# An antibody Fv against a ribosomal subunit interface protein

Target, the ribosomal subunit interface protein of Anatilimnocola (possibly one domain of it): MLIQVNTDNHIEGKTSLQDWVRNEVDSSLGRFQPQLTRVEVFLSDVNSHKKSEVDKQCTVEARWSGLDPIAVTKNSPTVEEALAAALDSMIITLDSRIEKLRDAKRHSSMGSGGAEI

Starting Fv, with heavy chain (HC) and light chain (LC) each numbered sequentially: VH: DVQLQESGPSLVKPSQTLSLTCSVTGDSITILGWSWIRKFPGNRLEYMGYVSDTGSTYYNPSLKSRISITRDTSKNQYYLDLNSVTTEDTATYYCANFSLDYWGQGTLVTVSA VL: DIVLTQSPATLSVTPGNSVSLSCRASQSVLIRLHWYQQKSHESPRLLIKFADTLMSGIPSRFSGSGSGTDFTLSINSVETEDFGMYFCQQHSNYLATFGGGTKLEIK

Modelled complex:
């Protein structure tokens, strides 16, 4: 699984931050391999000049083989909590996608047994 | 390659302030947050709080009126102050990163008359 | 507040036998449950992250399972170096909480 980390100009994108994000993604989303092929993480500070308590934004985009990407966005006062919230939301979303794929396979199998051409 | 080292007194008198330093090497304390944890006699762990990448602090409610976590980014150090200590504050104190996968060695602080 | 309850408090085992340690959360933590080992005079060591992900350098005899509220740490064929304290941990609302621990001791 390819993991890419992007930061805006207001967040220092040092190797230790990138390594931490990769480890969090791999540890939480690795269970969705081999279908999950790429994860991109975007970290930004969206309110650097405003009086706001929630100024870190994390977007996690997951690419699933042969399907449209899924993206979730969360805001928090800290990078750690923004990433945690985004990963939790992504897990819930990916579990739901797996259930839909199982239902589609089940209906396809039922249809293939019905008629002779 | 991150290393953390606690330093400070091993003995503090009741009603005084317990003050500890964590020195961090191999990473900047401005990238992610940093934590203080303590282990009481009897092996109970208590998370005390942390300081964020921007210097914002978050404290265990049980300690909120007594605890202060600060940092000095030029020294790559962060600090614990625990006011008005009692013998119940006798514990081994650890510094650690936010994810709790890098820990210092721990320092035993005894609160005794 | 999320409370983590570990059982048993003490587990006596003969080296070579297998054991399981339990951690229950007072409300769902999804898969955000982590396991630590602490030996005498040492710092806690992260063994398992996100319920089942074994950390690099940790022997394969350790494994984790569970989700939601019920989690298990398993040690297959306990070795003498495995004796010590084991803690579960979760993070929510900027703060970590730890279970009360399980002491693994020689029988």
């Amino acid at each position: 699984m390819l993991i890419q980390v992007n930061t805006d100009n207001h967040i220092e994108g040092k190797t230790s931050l990138q390594d931490w994000v990769r480890n969090e993604v791999d540890s939480s989303l690795g269970r969705f391999q081999p279908q999950l092929t790429r994860v991109e993480v975007f970290l930004s500070d969206v309110n650097s000049h405003k009086k706001s308590e929630v100024d870190k934004q994390c977007t996690v985009e997951a690419r699933w083989s042969g399907l449209d990407p899924i993206a979730v966005t969360k805001n928090s006062p800290t990078v750690e909590e923004a990433l945690a919230a985004a990963l939790d939301s992504m897990i819930i979303t990916l579990d739901s996608r797996i259930e839909k794929l199982r239902d589609a396979k089940r209906h396809s199998s039922m249809g293939s047994g019905g008629a002779e051409i | 390659d991150v290393q953390l080292q606690e330093s400070g007194p091993s003995l503090v008198k009741p009603s005084q302030t317990l003050s500890l330093t964590c020195s961090v090497t191999g990473d900047s304390i401005t990238i992610l947050g940093w934590s203080w944890i303590r282990k009481f006699p009897g092996n109970r762990l208590e998370y005390m709080g942390y300081v964020s990448d921007t210097g914002s602090t978050y404290y265990n409610p049980s300690l909120k009126s007594r605890i202060s976590i600060t940092r000095d980014t030029s020294k790559n150090q962060y600090y614990l102050d625990l006011n008005s200590v009692t013998t119940e504050d006798t514990a081994t104190y650890y510094c650690a990163n936010f994810s709790l996968d890098y820990w210092g060695q721990g320092t035993l602080v005894t609160v005794s008359a | 507040d999320i409370v983590l309850t570990q059982s048993p408090a003490t587990l006596s085992v003969t080296p070579g036998n297998s054991v399981s340690l339990s951690c229950r959360a007072s409300q769902s933590v999804l898969i955000r449950l982590h396991w630590y080992q602490q030996k005498s005079h040492e710092s806690p060591r992260l063994l398992i992250k996100f319920a089942d992900t074994l950390m690099s350098g940790i022997p394969s005899r350790f494994s984790g399972s569970g989700s939601g509220t019920d989690f298990t740490l398993s040690i297959n064929s306990v070795e003498t170096e495995d004796f010590g304290m084991y803690f579960c941990q979760q993070h929510s609302n900027y703060l970590a909480t730890f279970g009360g621990g399980t002491k693994l001791e020689i029988k």

All structures and outcomes here were predicted by computation, and none was measured.

## The CDR2 loops and LC CDR3

The first design carried HC Ser52Asp, at a CDR2 serine that grazed target Thr78. It ranked far lower than the starting Fv, which remained the current lead. No reliable complex was predicted, possibly because the new carboxylate added negative charge beside HC Asp53, already close to target Glu80.

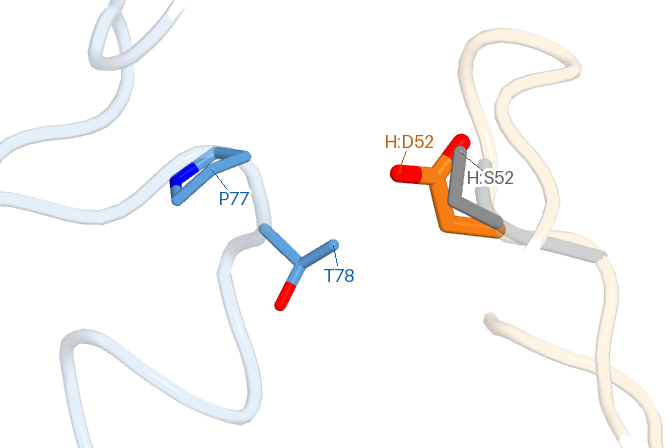
HC Ser52Asp overlaid on the earlier pose near target Pro77 and Thr78, with the old side chain gray, the new one orange and target residues blue. The close-ups each come from a single predicted structure, whose polar contacts are dashed; some don't hold up in repeat predictions, and the text doesn't count them.

LC Tyr94Ala shortened a CDR3 residue that lay against target Pro77 and Glu81 and hydrogen-bonded to Glu81 through its backbone. The predicted effect was negative, and the binding mode became uncertain. Alanine retained the backbone groups, so the likely loss was a side chain long enough to reach the target.

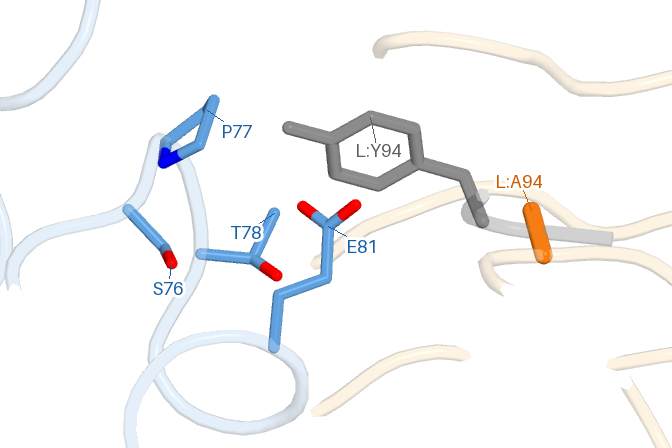
LC Tyr94Ala with target Pro77, Thr78 and Glu81.

In LC CDR2, Asp52Ser removed a salt bridge to target Arg31. The calculation favored this design, and it became the current lead. Serine hydrogen-bonded to the same arginine. An exposed ion pair often barely repays the cost of desolvating its charges, which may explain why a neutral partner served better.

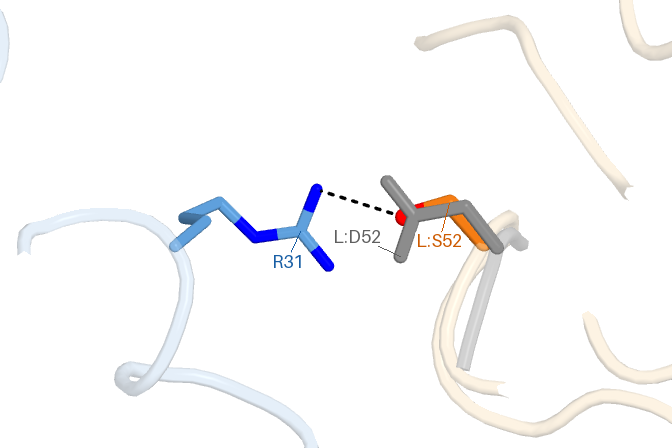
LC Asp52Ser with target Arg31.

LC Tyr94Gly deleted the entire side chain that rested on target Pro77 and Glu81. The design ranked far below the current lead and could not be placed with confidence. Glycine probably compounded the loss of reach seen with alanine by making the loop more flexible.

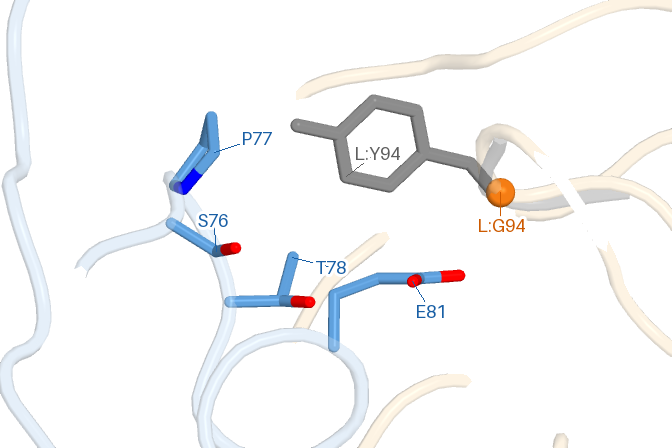
LC Tyr94Gly overlaid on the earlier pose near target Pro77, Thr78 and Glu81.

LC Thr53Ser trimmed a methyl group from a residue that touched target Ser27 and hydrogen-bonded to its backbone. The ranking was essentially unchanged, and threonine was retained. Serine kept the contact but not the hydrogen bond, suggesting that neither that bond nor the methyl contributed much.

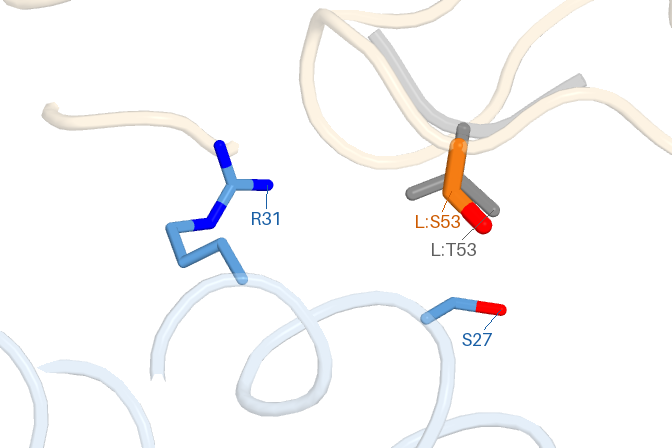
LC Thr53Ser with target Ser27 and Arg31.

## Around target Trp20, Glu80 and Arg31

HC Phe98Arg replaced a CDR3 ring that pressed against target Glu80. The calculation strongly disfavored it and gave no dependable pose. Although arginine can pair with glutamate, this site apparently needed nonpolar packing more than an opposite charge.

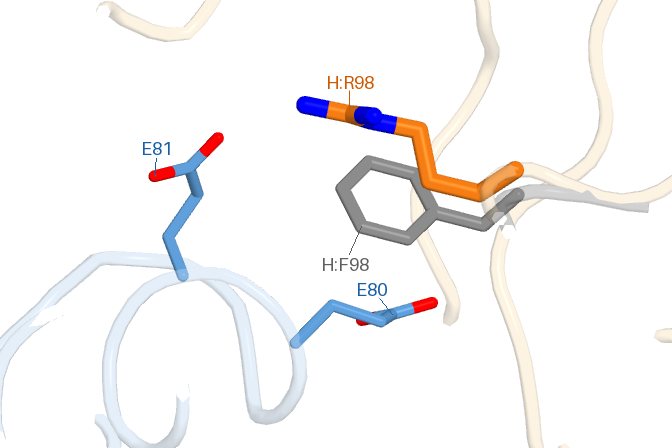
HC Phe98Arg overlaid on the earlier pose near target Glu80 and Glu81.

HC Leu32Glu altered a CDR1 residue nestled against target Leu17, Trp20 and Glu80. This design was predicted to bind much more weakly, with no well-defined complex. The carboxylate would have been stripped of water beside hydrophobic side chains and probably repelled by Glu80 as well.

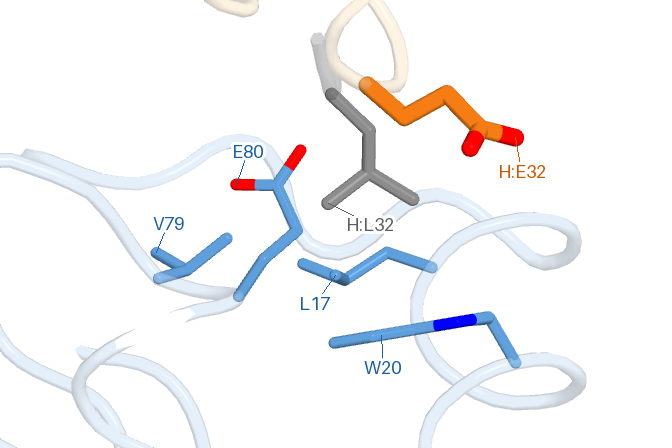
HC Leu32Glu overlaid on the earlier pose near target Leu17, Trp20, Val79 and Glu80.

The next design combined HC Thr30Ser, at a marginal contact with target Glu12, and LC Ile31Leu, where isoleucine leaned on target Arg31 and Ile91. It ranked lower, and neither mutation was kept. Both new residues had the same partners as before, and LC Lys49 gained a contact with target Ser27. The contacts did not explain the decline, nor could it be assigned to one mutation.

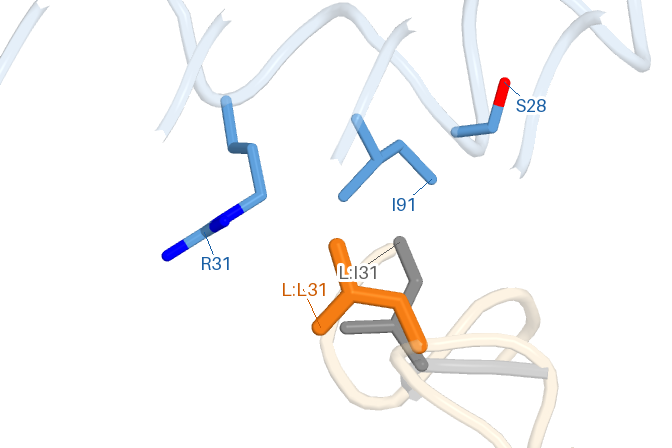
LC Ile31Leu with target Ser28, Arg31 and Ile91.

LC Ser52Lys exchanged the hydroxyl that bonded to target Arg31 for a long, basic side chain. The predicted effect was strongly negative, and no trustworthy pose emerged. Repulsion from the arginine was the probable cause, since both an acidic and a neutral residue had been accommodated here.

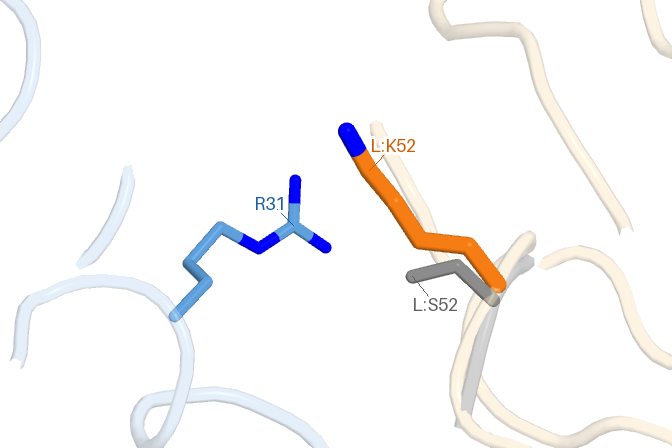
LC Ser52Lys with target Arg31.

In HC CDR3, Ser99Ala removed a hydroxyl from the residue hydrogen-bonded to target Trp20. The design ranked much lower than the current lead and lacked a reliable binding mode. The hydroxyl may have mattered through that bond, through shaping its own loop, or both.

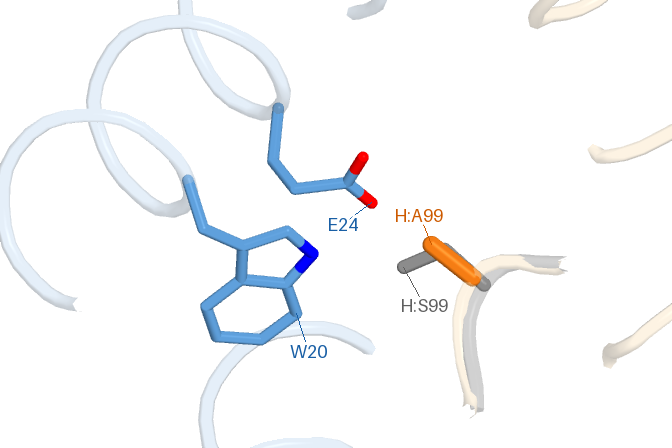
HC Ser99Ala with target Trp20 and Glu24.

HC Gly33Tyr added an aromatic side chain where the CDR1 backbone hydrogen-bonded to target Glu80. It was heavily disfavored by the calculation, which could not settle on a pose. Glycine presumably let the main chain approach the target closely, leaving no room for a ring.

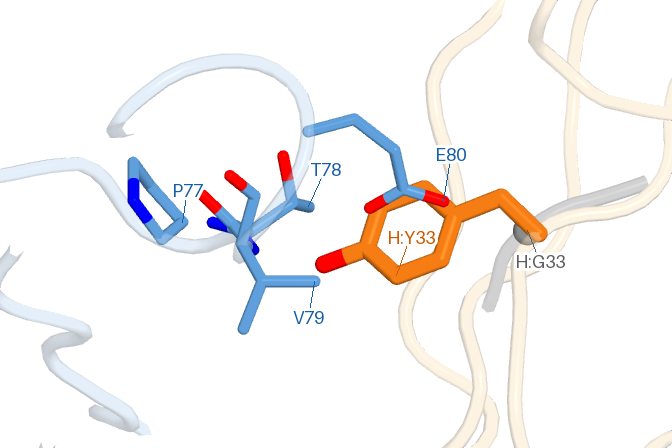
HC Gly33Tyr overlaid on the earlier pose near target Thr78, Val79 and Glu80.

## Around target Glu81, Lys56 and Asp88

LC Tyr94Arg put a basic residue in place of the ring that contacted target Pro77 and Glu81. The design was predicted to bind more tightly and became the current lead, with LC Ser52 carried along. Arginine formed a salt bridge with Glu81, and HC Tyr50 gained a hydrogen bond to the same glutamate. Taken with the alanine and glycine results, this suggested that the position needed reach rather than aromaticity, and benefited from a complementary charge.

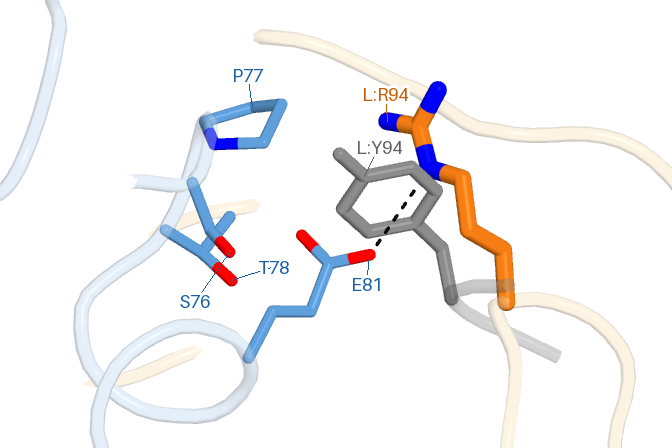
LC Tyr94Arg with target Pro77, Thr78 and Glu81.

HC Asp53Glu was then paired with LC Phe50Leu. The aspartate formed a salt bridge with target Lys56 while lying near target Glu80, and the phenylalanine covered target Glu24, Ser27 and Ser28, with a backbone hydrogen bond to target Arg31. The calculation disfavored the pair, which was dropped.

The longer glutamate lost Lys56, instead touching target Val79 and bonding to its backbone, still close to Glu80. Leucine reached only Ser27, and the hydrogen bonds from LC Ser52 and Thr53 to the target disappeared. New contacts of HC Ser52 with target Thr78 and of LC Arg32 with target Asp88 evidently did not compensate. Losing the salt bridge while keeping the repulsion was a plausible cause, but the mutations were not separated.

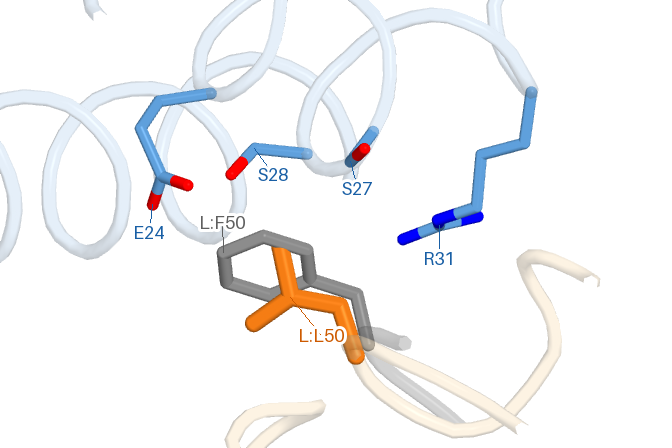
LC Phe50Leu with target Glu24, Ser27, Ser28 and Arg31.

Another design introduced two aromatic residues: HC Thr54Phe, where threonine brushed target Lys56, and LC Leu30Tyr, where leucine sat against target Asp88 and Ile92. It ranked far lower, and its placement was uncertain. Either ring might have crowded the interface.

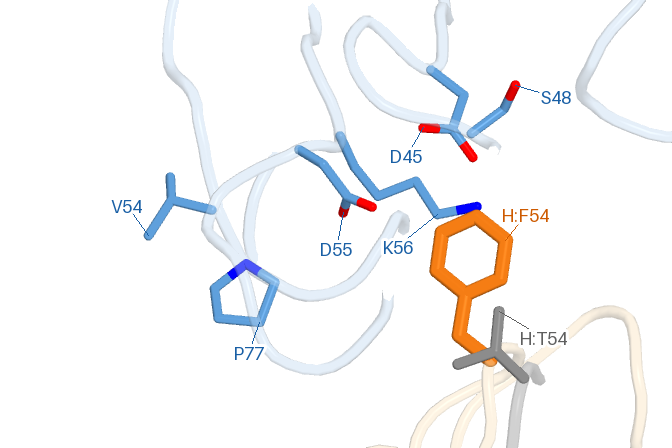
HC Thr54Phe with target Asp45, Lys56 and Pro77.

LC Leu30Tyr was next made alone, at the same contact with target Asp88 and Ile92. The predicted effect was strongly negative, again without a credible pose. The tyrosine, probably too large for this spot on the helix, was thus sufficient to account for the previous result. The effect of HC Thr54Phe remained unknown.

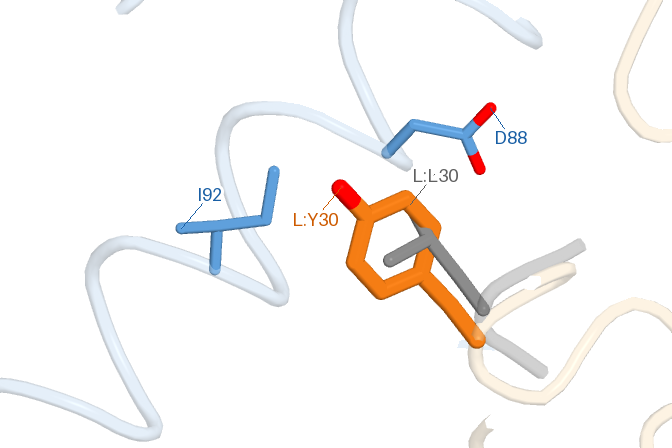
LC Leu30Tyr with target Asp88 and Ile92.

## HC CDR3 and LC CDR2

HC Phe98Leu and LC Phe50Gly removed two rings together. The first lay on target Glu80, while the second spanned target Glu24, Ser27 and Ser28 and bonded through its backbone to target Arg31. This design ranked higher and became the current lead.

Leucine preserved the contact with Glu80, whereas glycine only skimmed Ser27. HC Leu32 now reached target Val79, HC Tyr50 rested on target Glu81, and LC Arg32 traded a hydrogen bond to the backbone of target Ala84 for one to target Ser28. LC Ile31 lost touch with target Arg31. HC Ser99 also lost its bond to target Trp20, so that bond alone may not explain the earlier sensitivity to alanine. The smaller residues perhaps let the Fv reseat itself, though neither could be credited individually.

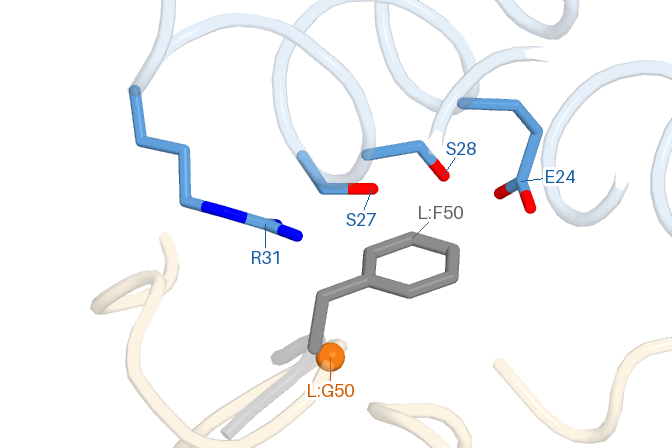
LC Phe50Gly with target Glu24, Ser27, Ser28 and Arg31.

HC Leu98Arg placed a positive charge where leucine now met target Glu80. Binding was predicted to be much weaker, and no convincing complex was obtained. Arginine had fared poorly here in two backgrounds, while phenylalanine and leucine both fitted, pointing to a preference for a hydrophobic side chain.

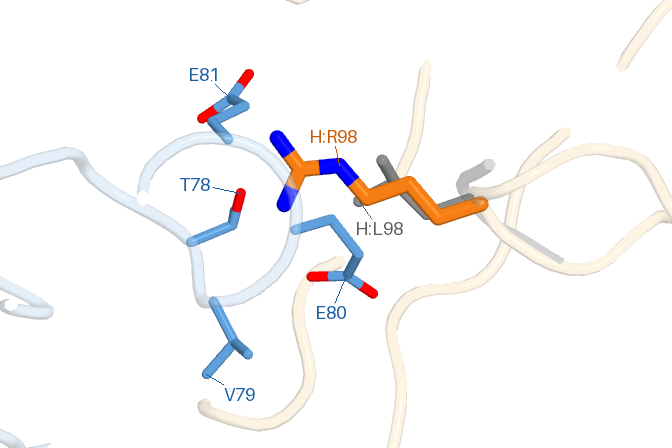
HC Leu98Arg overlaid on the earlier pose near target Val79, Glu80 and Glu81.

LC Gly50Phe and LC Thr53Ser changed two neighbors of target Ser27, which the glycine grazed and the threonine lay against. The design ranked about level with the current lead and was not adopted. The restored ring regained its former contacts, and serine still touched Ser27. LC Ile31 and Arg32 returned to their earlier partners, and LC Arg94 added packing against target Glu81.

Since Thr53Ser had been neutral before, the ring seemed dispensable despite its broad footprint. This hinted that HC Phe98Leu had supplied the earlier gain, although it was never tested alone.

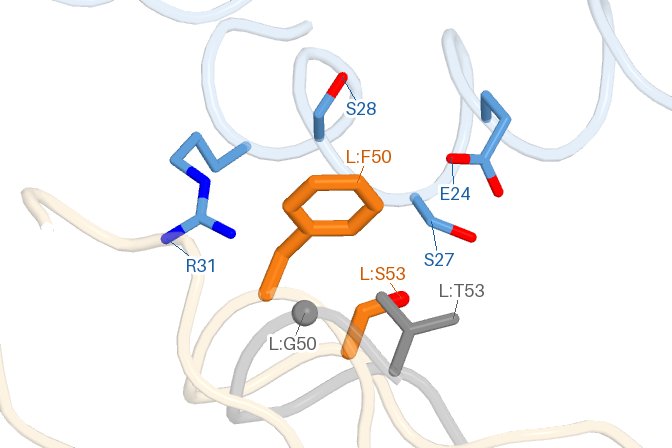
LC Gly50Phe and Thr53Ser with target Glu24, Ser27, Ser28 and Arg31.

## What the target wants from a binder

The best design carried HC Phe98Leu with LC Phe50Gly, Asp52Ser and Tyr94Arg. It ranked far higher than the starting Fv, and its interface was predicted with confidence.

Its sequence: VH: DVQLQESGPSLVKPSQTLSLTCSVTGDSITILGWSWIRKFPGNRLEYMGYVSDTGSTYYNPSLKSRISITRDTSKNQYYLDLNSVTTEDTATYYCANLSLDYWGQGTLVTVSA VL: DIVLTQSPATLSVTPGNSVSLSCRASQSVLIRLHWYQQKSHESPRLLIKGASTLMSGIPSRFSGSGSGTDFTLSINSVETEDFGMYFCQQHSNRLATFGGGTKLEIK

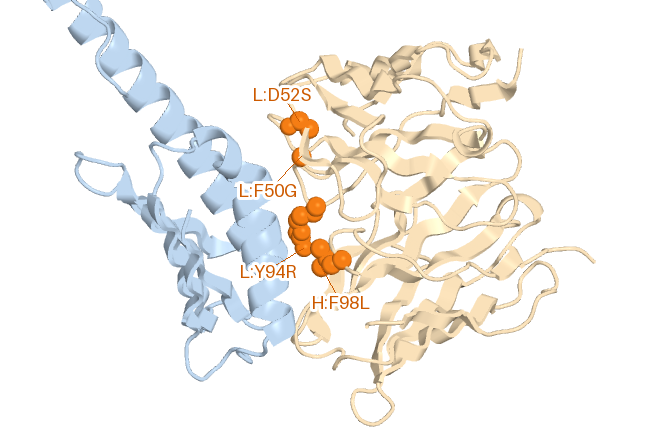
The final complex, with the target pale blue, the binder pale orange and side chains that differ from the start as orange spheres.

The predictions favored a close, uncharged fit around target Glu80: hydrophobic HC Leu32, which also reached target Leu17, Trp20 and Val79, hydrophobic HC Leu98, and HC Gly33 with its backbone hydrogen bond. Neighboring target Glu81 was best served by a long, basic residue, LC Arg94, supported by HC Tyr50. Further salt bridges joined HC Asp53 to target Lys56, LC Arg32 to target Asp88 and LC Lys49 to target Glu24, although none of these was probed by a single mutation.

Elsewhere, the predictions favored aliphatic LC Leu30 against the helix bearing target Asp88, a small neutral residue at LC 52, and serine over alanine at HC 99. LC 50 appeared to accept glycine or phenylalanine, and LC 53 serine or threonine. The changes to avoid were acids at HC 32 or 52, arginine at HC 98, lysine at LC 52, bulky rings at HC 33 or LC 30, and very small residues at LC 94.